Side-chain preferences of a nanobody against a Vibrio vulnificus EAL domain-containing protein

The surface covered by the starting nanobody is a largely helical face of an EAL domain-containing protein from Vibrio vulnificus, bordered by loops and an N-terminal strand. All structures and binding effects described here are inferred by computation, and none is observed experimentally.

Target sequence: MKFYIDNYEVSFVFQPIIKNGLKISSEALIRINGVDDIEKFVRSRDCKELDSFVINSLYLLIDKYSEEYVSINVSSCSLECCDFINECIELFHDRKIILEMTEYCKISNVEVLNNNIKNLNNNGIHVFLDDFGKEFNVSSLIYQVNFNGVKIDKEFIDKIDVDFNRYKYLVCLNVNYLNLAIKI

Starting nanobody (VHH): QVQLQESGGGLVQAGGSLRLSCAASGNVTRRDIMGWYRQAPGKEREFVASIFNTVVPDYADSVKGRFTISRDNAKNTVYLQMNSLKPEDTAVYYCAVRNVPRRGEPEGYIYWGQGTQVTVSS

Modelled complex:
């Protein structure tokens, strides 16, 4: 199935997210025909408009009868928008969905974000923090926001043997989220 | 039940524009797909355009770049802006509402409007 934003052809590919050798979800990754740098494309667009397009497109695309989790990347600014939250609930209240928060936008109100996450959780939708530790940046959001899980960046994990301080930092975090996923 | 009322059809010269509207009443939500089909004399009804919510449009190849579908969920109304009209676009245009089928739901359904005539003169 093909989708279009403006004159761009959009498709989705699905990749497994693994924790301790077990598949947790299938992560939906956007693909834009003729665009090699997807991250740059995503960052150049209005995040709320793009994220709404993505969740509505995936609603049409994914198997509604499956009990497998699907992970969807969403921006922090969309998660602060109550209209977006209500849209997610209307689409997915009866489907197993994880929203993976990216930090392409600055968070303006942590309390609004937490209230919105609570509302999603009450409707069976989980929220993970994406790319924790990417490029050695480490966010204190893990203590401020009630995420259901944290995805630790593969590069950060891969270098843990050569940087004992990363190991100590992970141990000190002692993250007690329901599911901590490591992207493969 | 869903009832559909089309408007905005008519006669226009080639290269001209028309805007079709369709107001829906009954159990229509943003989870339903609203769209337009057309039927020329002696031909089968063919897909023109559809929209899911306000943000996921789809178009037949023959109308891409010329037609724009939009939807107002507060009014339960779908619009078709038709630009650069050709004699080949002459048809009765039907508004349609269909569900996205889910597990445990009845078979898929589609509701049709009565149609509105669009005639494009050369």
């Amino acid at each position: 199935m093909k989708f279009y934003i403006d004159n761009y052809e959009v498709s989705f590919v699905f990749q497994p997210i693994i924790k301790n050798g077990l598949k947790i979800s299938s992560e939906a990754l956007i693909r834009i025909n003729g665009v090699d740098d997807i991250e740059k494309f995503v960052r150049s667009r209005d995040c709320k408009e793009l994220d709404s397009f993505v969740i509505n497109s995936l609603y049409l695309l994914i198997d509604k009868y499956s009990e497998e989790y699907v992970s969807i990347n969403v921006s922090s600014c969309s998660l602060e928008c109550c209209d977006f939250i209500n849209e997610c609930i209307e689409l997915f209240h009866d489907r197993k969905i994880i929203l993976e928060m990216t930090e392409y936008c600055k968070i303006s109100n942590v309390e609004v974000l937490n209230n919105n996450i609570k509302n999603l959780n009450n409707n069976g939708i989980h929220v993970f923090l994406d790319d924790f530790g990417k490029e050695f940046n480490v966010s204190s959001l893990i203590y401020q926001v009630n995420f259901n899980g944290v995805k630790i960046d593969k590069e950060f994990i891969d270098k843990i043997d050569v940087d004992f301080n990363r190991y100590k930092y992970l141990v000190c975090l002692n993250v007690n989220y329901l599911n901590l996923a490591i992207k493969i | 039940q869903v009832q559909l009322q089309e408007s905005g059809g008519g006669l226009v010269q080639a290269g001209g524009s028309l805007r079709l509207s369709c107001a829906a009443s009954g159990n229509v939500t943003r989870r339903d797909i609203m769209g337009w089909y057309r039927q020329a004399p002696g031909k089968e009804r063919e897909f023109v355009a559809s929209i899911f919510n306000t943000v996921v449009p789809d178009y037949a190849d023959s109308v891409k770049g010329r037609f724009t579908i939009s939807r107002d969920n507060a009014k339960n109304t779908v619009y078709l802006q038709m630009n650069s009209l050709k004699p080949e676009d002459t048809a009765v245009y039907y508004c349609a509402v269909r569900n996205v089928p889910r597990r445990g739901e009845p078979e898929g359904y589609i509701y049709w409007g009565q149609g509105t005539q669009v005639t494009v003169s050369s």

Numbering is sequential along each chain and follows no antibody scheme. At the outset, binder Phe52 in CDR2 rests on target Asn56, Tyr59, Leu60 and Leu91. CDR1 faces target Glu87 and Glu90, while CDR3 reaches target Lys64, Tyr65 and Asp94. Each round mutates the working design, meaning the best so far, and is compared with it.

Round 1. With R31F in CDR1, predicted affinity rises. Binder Arg31 hydrogen-bonds to target Tyr59 and lies against Tyr59 and Glu90, whereas Phe31 finds no stable partner. Binder Arg30 also loses its salt bridge to target Glu90. The benefit may be indirect, since binder Arg102 gains hydrogen bonds to the backbone of target Glu90 and Leu91, and the backbone of binder Pro101 bonds to target Lys64. R31F enters the working design.

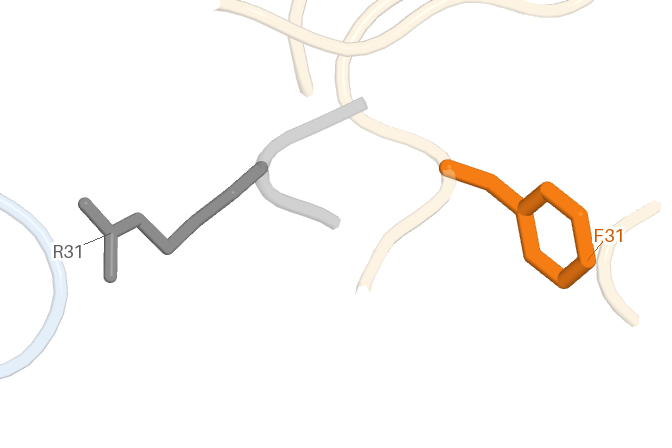
R31F, with the old binder laid onto the new pose and no target residue near enough to draw; close-ups show old side chains in gray, new ones in orange and target residues in blue. Dashes in these pictures mark polar contacts in a single prediction; some don't hold up in repeat predictions, and the text doesn't count them.

Round 2. P101L in CDR3 makes the modelled interface deteriorate. Binder Leu101 only grazes target Tyr59 and Lys64, and the proline's backbone hydrogen bond to Lys64 is gone. Neighboring binder Arg102 loses its links to target Asp94 and the Leu91 backbone. The rigid proline ring may help hold this loop in position, and it stays.

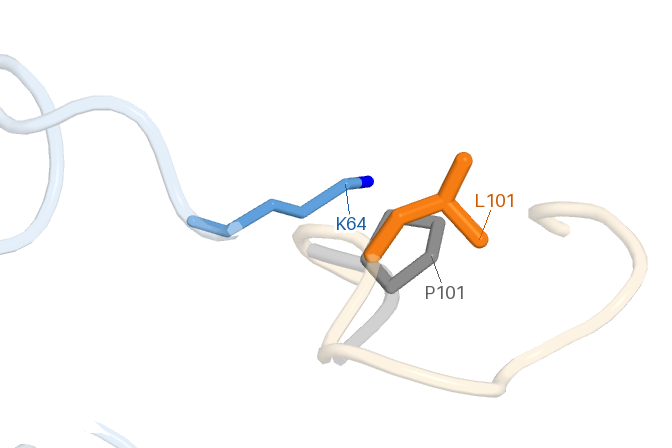
P101L beside target Lys64.

Round 3. Predicted affinity falls with P57A in CDR2. Binder Pro57 has no persistent contact, and Ala57 merely brushes target Lys2, Phe3 and Tyr4. Binder Arg30 and Phe31 gain contact with target Glu90, but the Pro101 bond to target Lys64 and the Arg103 packing on target Tyr65 disappear. These mixed changes give no clear explanation, and the variant is dropped.

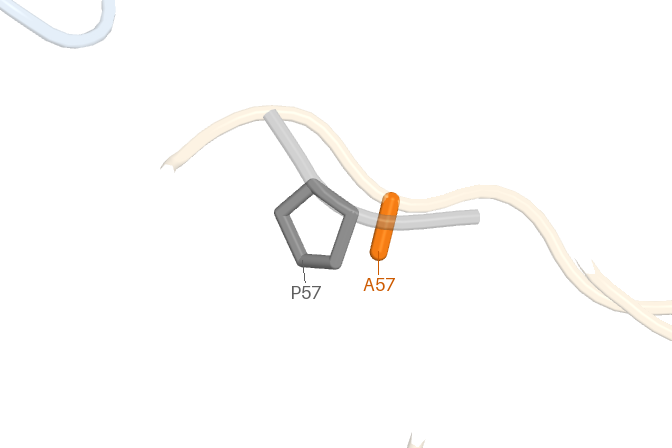
P57A, with no target residue near enough to draw.

Round 4. The modelled interface deteriorates on introducing R102S in CDR3. Binder Arg102 lies along target Tyr59 and His93, bonds to the backbone of Glu90 and Leu91, and forms a salt bridge with Asp94, despite the nearby positive charge of target Arg95. The short serine keeps none of these contacts. The pose shifts, and binder Arg103 loses target Tyr65 and Glu67. Arginine is retained.

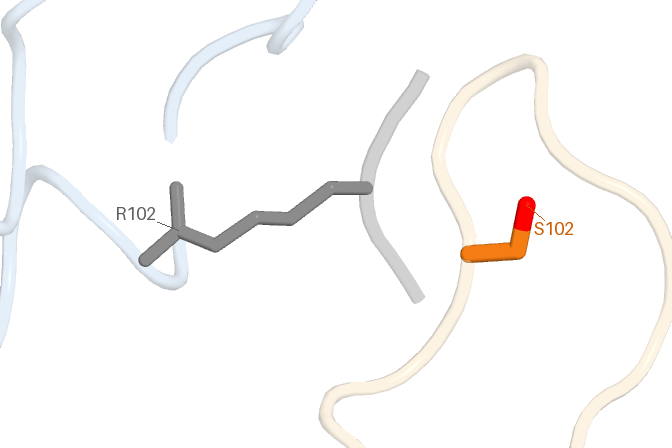
R102S, with the old binder laid onto the new pose and no target residue near enough to draw.

Round 5. V100F in CDR3 brings a large fall in predicted affinity. Binder Val100 sits against target Tyr59 and Leu60, but the variant cannot be placed with confidence, so its contacts are unknown. A phenyl ring may be too bulky for this hydrophobic spot. Valine remains.

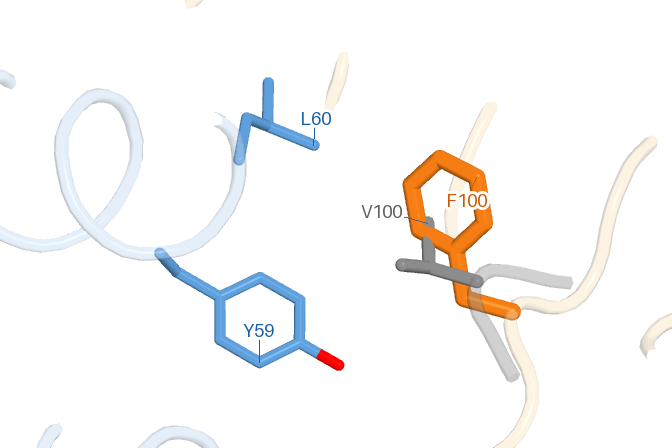
V100F beside target Tyr59 and Leu60.

Round 6. With R102L, the modelled interface deteriorates sharply. Binder Leu102 rests on target Lys64 in a displaced pose, and binder Val100 leaves target Tyr59. Leucine can neither pair with target Asp94 nor donate side-chain hydrogen bonds to the backbone, which suggests that hydrophobic bulk is a poor substitute for arginine here. The mutation is discarded.

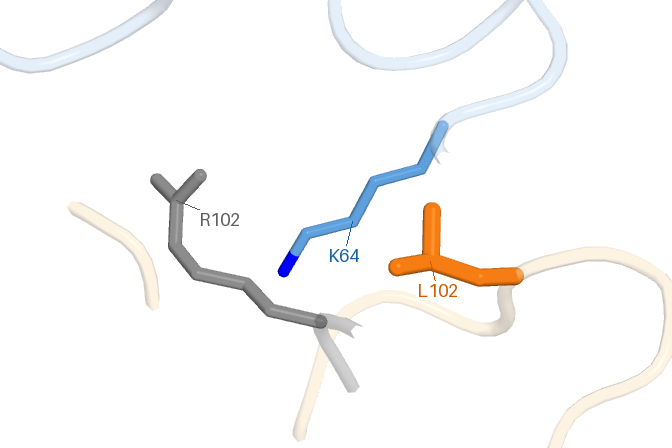
R102L beside target Lys64, with the old binder laid onto the new pose.

Round 7. Predicted affinity falls steeply for F52S+N53D in CDR2, and no reliable pose emerges. Serine removes the ring covering target Asn56, Tyr59, Leu60 and Leu91. Aspartate puts a charge in place of the neutral amide that hydrogen-bonds to target Asn56. Either could be responsible, and neither is kept.

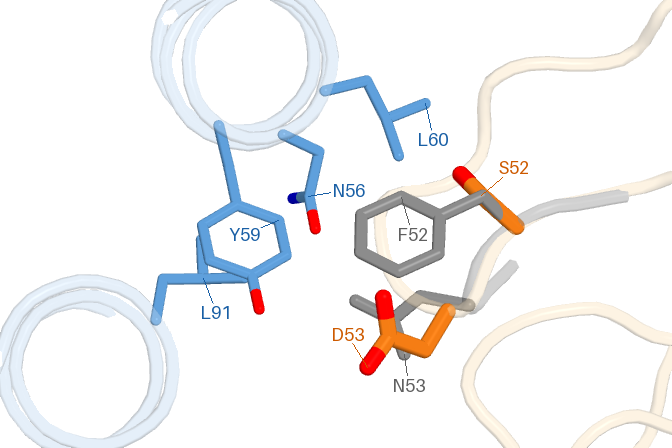
F52S+N53D beside target Asn56, Tyr59, Leu60 and Leu91, with the variant laid onto the earlier pose.

Round 8. F52Y+V55K in CDR2 causes a large fall in predicted affinity, leaving the binder's placement uncertain. Tyrosine adds a hydroxyl to a ring that faces a mostly hydrophobic patch. Lysine brings a charge to where binder Val55 touches target Phe53 and Asn56. Both could be costly to bury, but their effects cannot be separated. The working design stands.

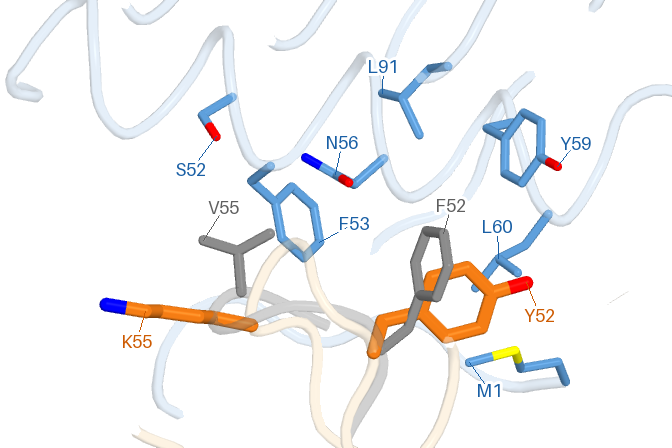
F52Y+V55K near target Phe53, Asn56, Tyr59, Leu60 and Leu91, with the variant laid onto the earlier pose.

Round 9. The modelled interface deteriorates severely with R102N, which is not adopted. The pose moves, binder Asn102 settles against target Lys64, and binder Arg103 loses its salt bridge to target Glu67. Serine, leucine and asparagine all lack the reach and charge of arginine, a plausible common cause. The contacts do not explain why serine costs less than the others.

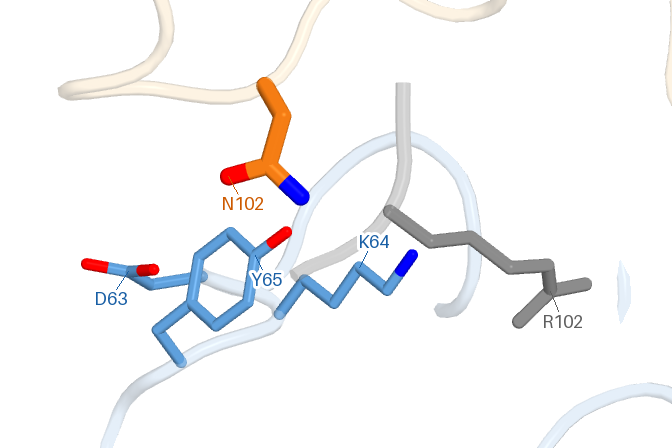
R102N near target Asp63, Lys64 and Tyr65, with the old binder laid onto the new pose.

Round 10. P57A+D58I in CDR2 raises predicted affinity. Neither original residue holds a lasting contact. Now binder Ala57 forms a backbone-to-backbone hydrogen bond with target Tyr4, and Ile58 lies against target Phe3. Binder Phe31 also meets target Glu90 and Leu91 and Arg30 regains its Glu90 salt bridge, although the binder's framework Lys64 loses its bond to target Tyr4.

Because P57A alone is unfavorable, Ile58 appears to make the difference, perhaps by drawing the segment against the target strand, where alanine offers a backbone NH that proline lacks. D58I is not tested alone, and both mutations are carried forward.

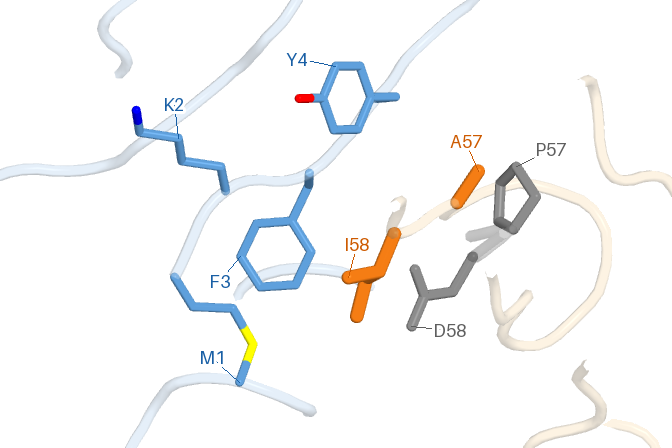
P57A+D58I beside target Met1, Lys2, Phe3 and Tyr4.

Round 11. The modelled interface improves with V55I in CDR2. In the working design, binder Val55 touches only target Asn56, whereas Ile55 extends to Ser52 and Phe53 as well. The extra carbon probably fills space along the helix while preserving a branched, nonpolar shape. Ile55 joins the working design.

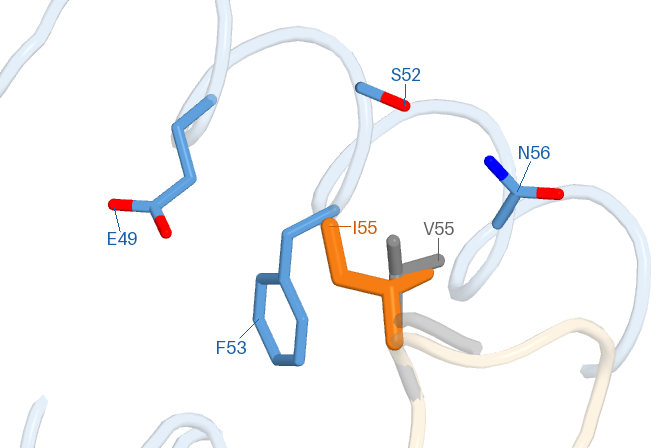
V55I beside target Glu49, Ser52, Phe53 and Asn56.

Round 12. F52H sends predicted affinity sharply down. Binder His52 still touches target Asn56, Tyr59 and Leu60 and adds a hydrogen bond to Asn56, but it no longer reaches Leu91. Binder Asn53 and Ile55 both lose their hold on target Asn56. The smaller, polar ring seems to sacrifice hydrophobic coverage and compete with its neighbors, so Phe52 stays.

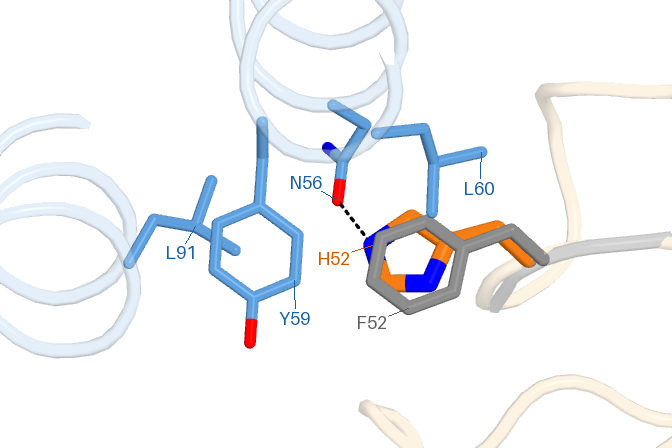
F52H beside target Asn56, Tyr59, Leu60 and Leu91.

Round 13. For F52Y+I55V, the modelled interface deteriorates greatly. Binder Tyr52 loses target Leu91, and Val55 gives up target Ser52 and Phe53. Binder Ile33 also leaves target Leu60, and Arg102 leaves target Tyr59. Reversing round 11 presumably accounts for some of the loss, and the hydroxyl may add to it, although F52Y is never tested alone. The pair is set aside.

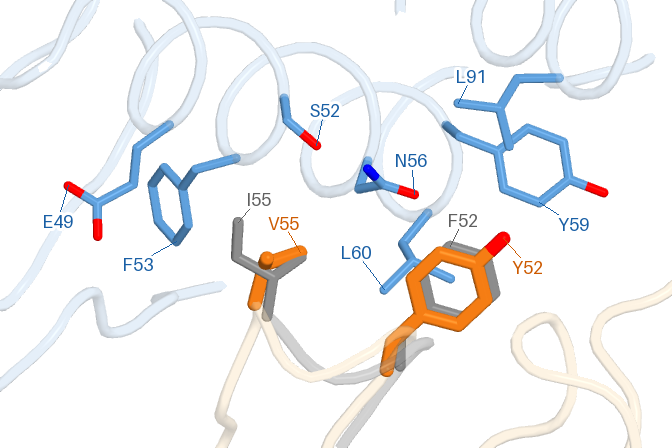
F52Y+I55V near target Ser52, Phe53, Asn56, Tyr59, Leu60 and Leu91.

Round 14. Combining I55F+R102K lowers predicted affinity. Binder Phe55 covers the same target residues as isoleucine, while Lys102 only skims target Tyr59 and Tyr65, without arginine's hydrogen bonds or its Asp94 salt bridge. This hints that charge alone cannot replace the guanidinium group, though a cost from Phe55 cannot be excluded. Neither is retained.

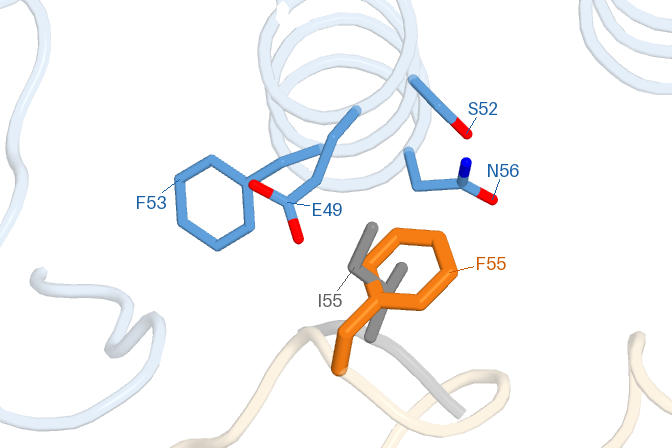
I55F beside target Glu49, Ser52, Phe53 and Asn56.

Round 15. F31Y in CDR1 leaves predicted affinity essentially unchanged. Binder Tyr31 lies on target Glu90 and Leu91 just as phenylalanine does, while Arg30 loses its salt bridge to Glu90. The hydroxyl appears to be tolerated without adding anything, and Phe31 is kept.

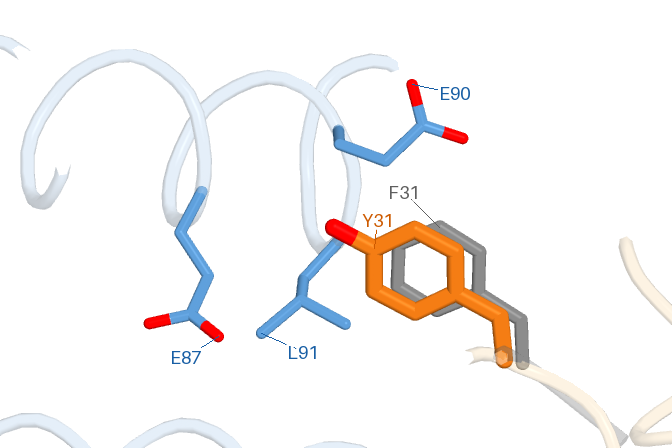
F31Y beside target Glu87, Glu90 and Leu91.

Round 16. The modelled interface holds steady with Y59F in the binder's CDR2. Either ring rests against target Tyr4, suggesting that the contact does not depend on the hydroxyl. The working design keeps its tyrosine.

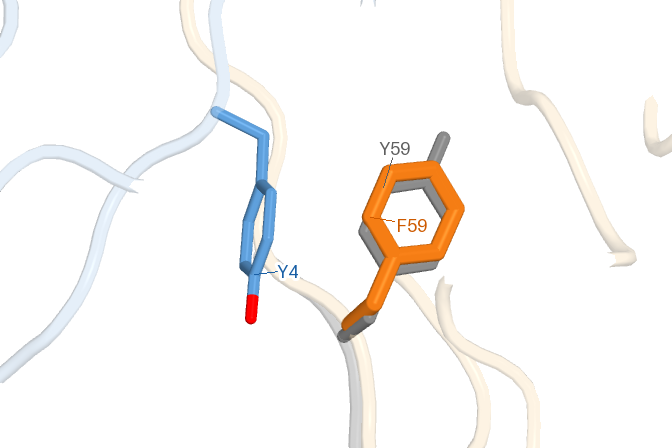
Binder Y59F beside target Tyr4.

Round 17. Y59F+G104E produces no appreciable change in predicted affinity. Binder Phe59 still meets target Tyr4. In CDR3, Gly104 just brushes target Tyr65, whereas Glu104 touches and hydrogen-bonds to target His93 but lies near the like charge of Asp94. Binder Arg102 loses target Tyr59 and the Leu91 backbone. Since Y59F alone is neutral, the glutamate's gains and losses appear to cancel, and the pair is not adopted.

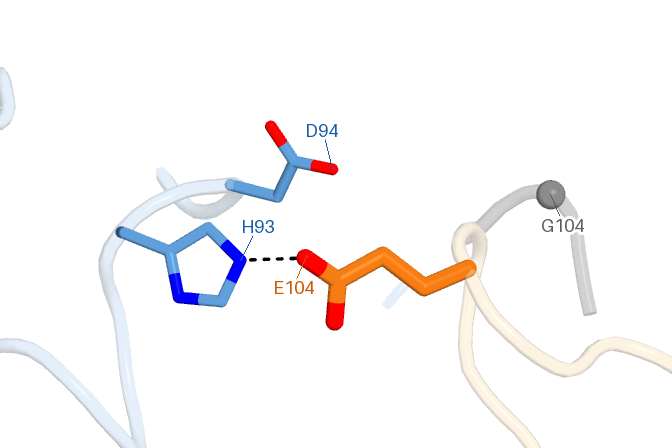
G104E beside target His93 and Asp94, with the old binder laid onto the new pose.

The best design is that of round 11, carrying R31F+V55I+P57A+D58I. Its interface is modelled with confidence, and its predicted affinity is far above that of the start.

Final nanobody: QVQLQESGGGLVQAGGSLRLSCAASGNVTRFDIMGWYRQAPGKEREFVASIFNTIVAIYADSVKGRFTISRDNAKNTVYLQMNSLKPEDTAVYYCAVRNVPRRGEPEGYIYWGQGTQVTVSS

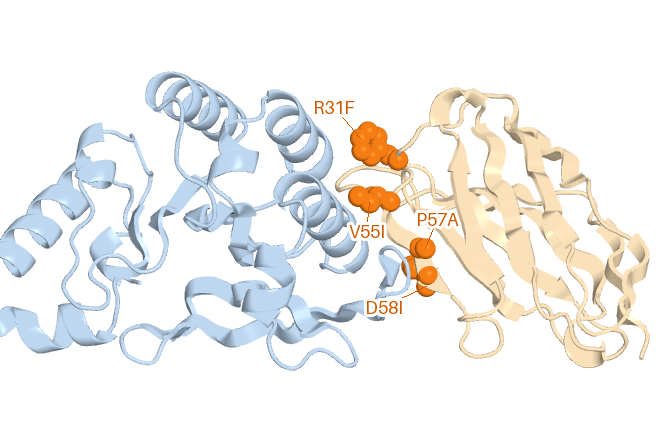
The final complex, with the target in pale blue, the binder in pale orange and side chains that differ from the start as orange spheres.

Against this target, the predictions favor a closely fitted nonpolar center: binder Phe52 over target Asn56, Tyr59, Leu60 and Leu91, flanked by a compact Val100 and by Ile55 along target Ser52 and Phe53. At the target's N-terminal strand, they favor Ala57 together with a hydrophobic Ile58. Phenylalanine and tyrosine serve about equally at binder positions 31 and 59. At the polar rim, they favor Arg102, supported by Pro101, reaching target Asp94 and the backbone of Glu90 and Leu91. They argue against a more polar residue at binder position 52, a bulky ring at 100, leucine at 101, alanine at 57 on its own, and shorter or uncharged replacements for Arg102.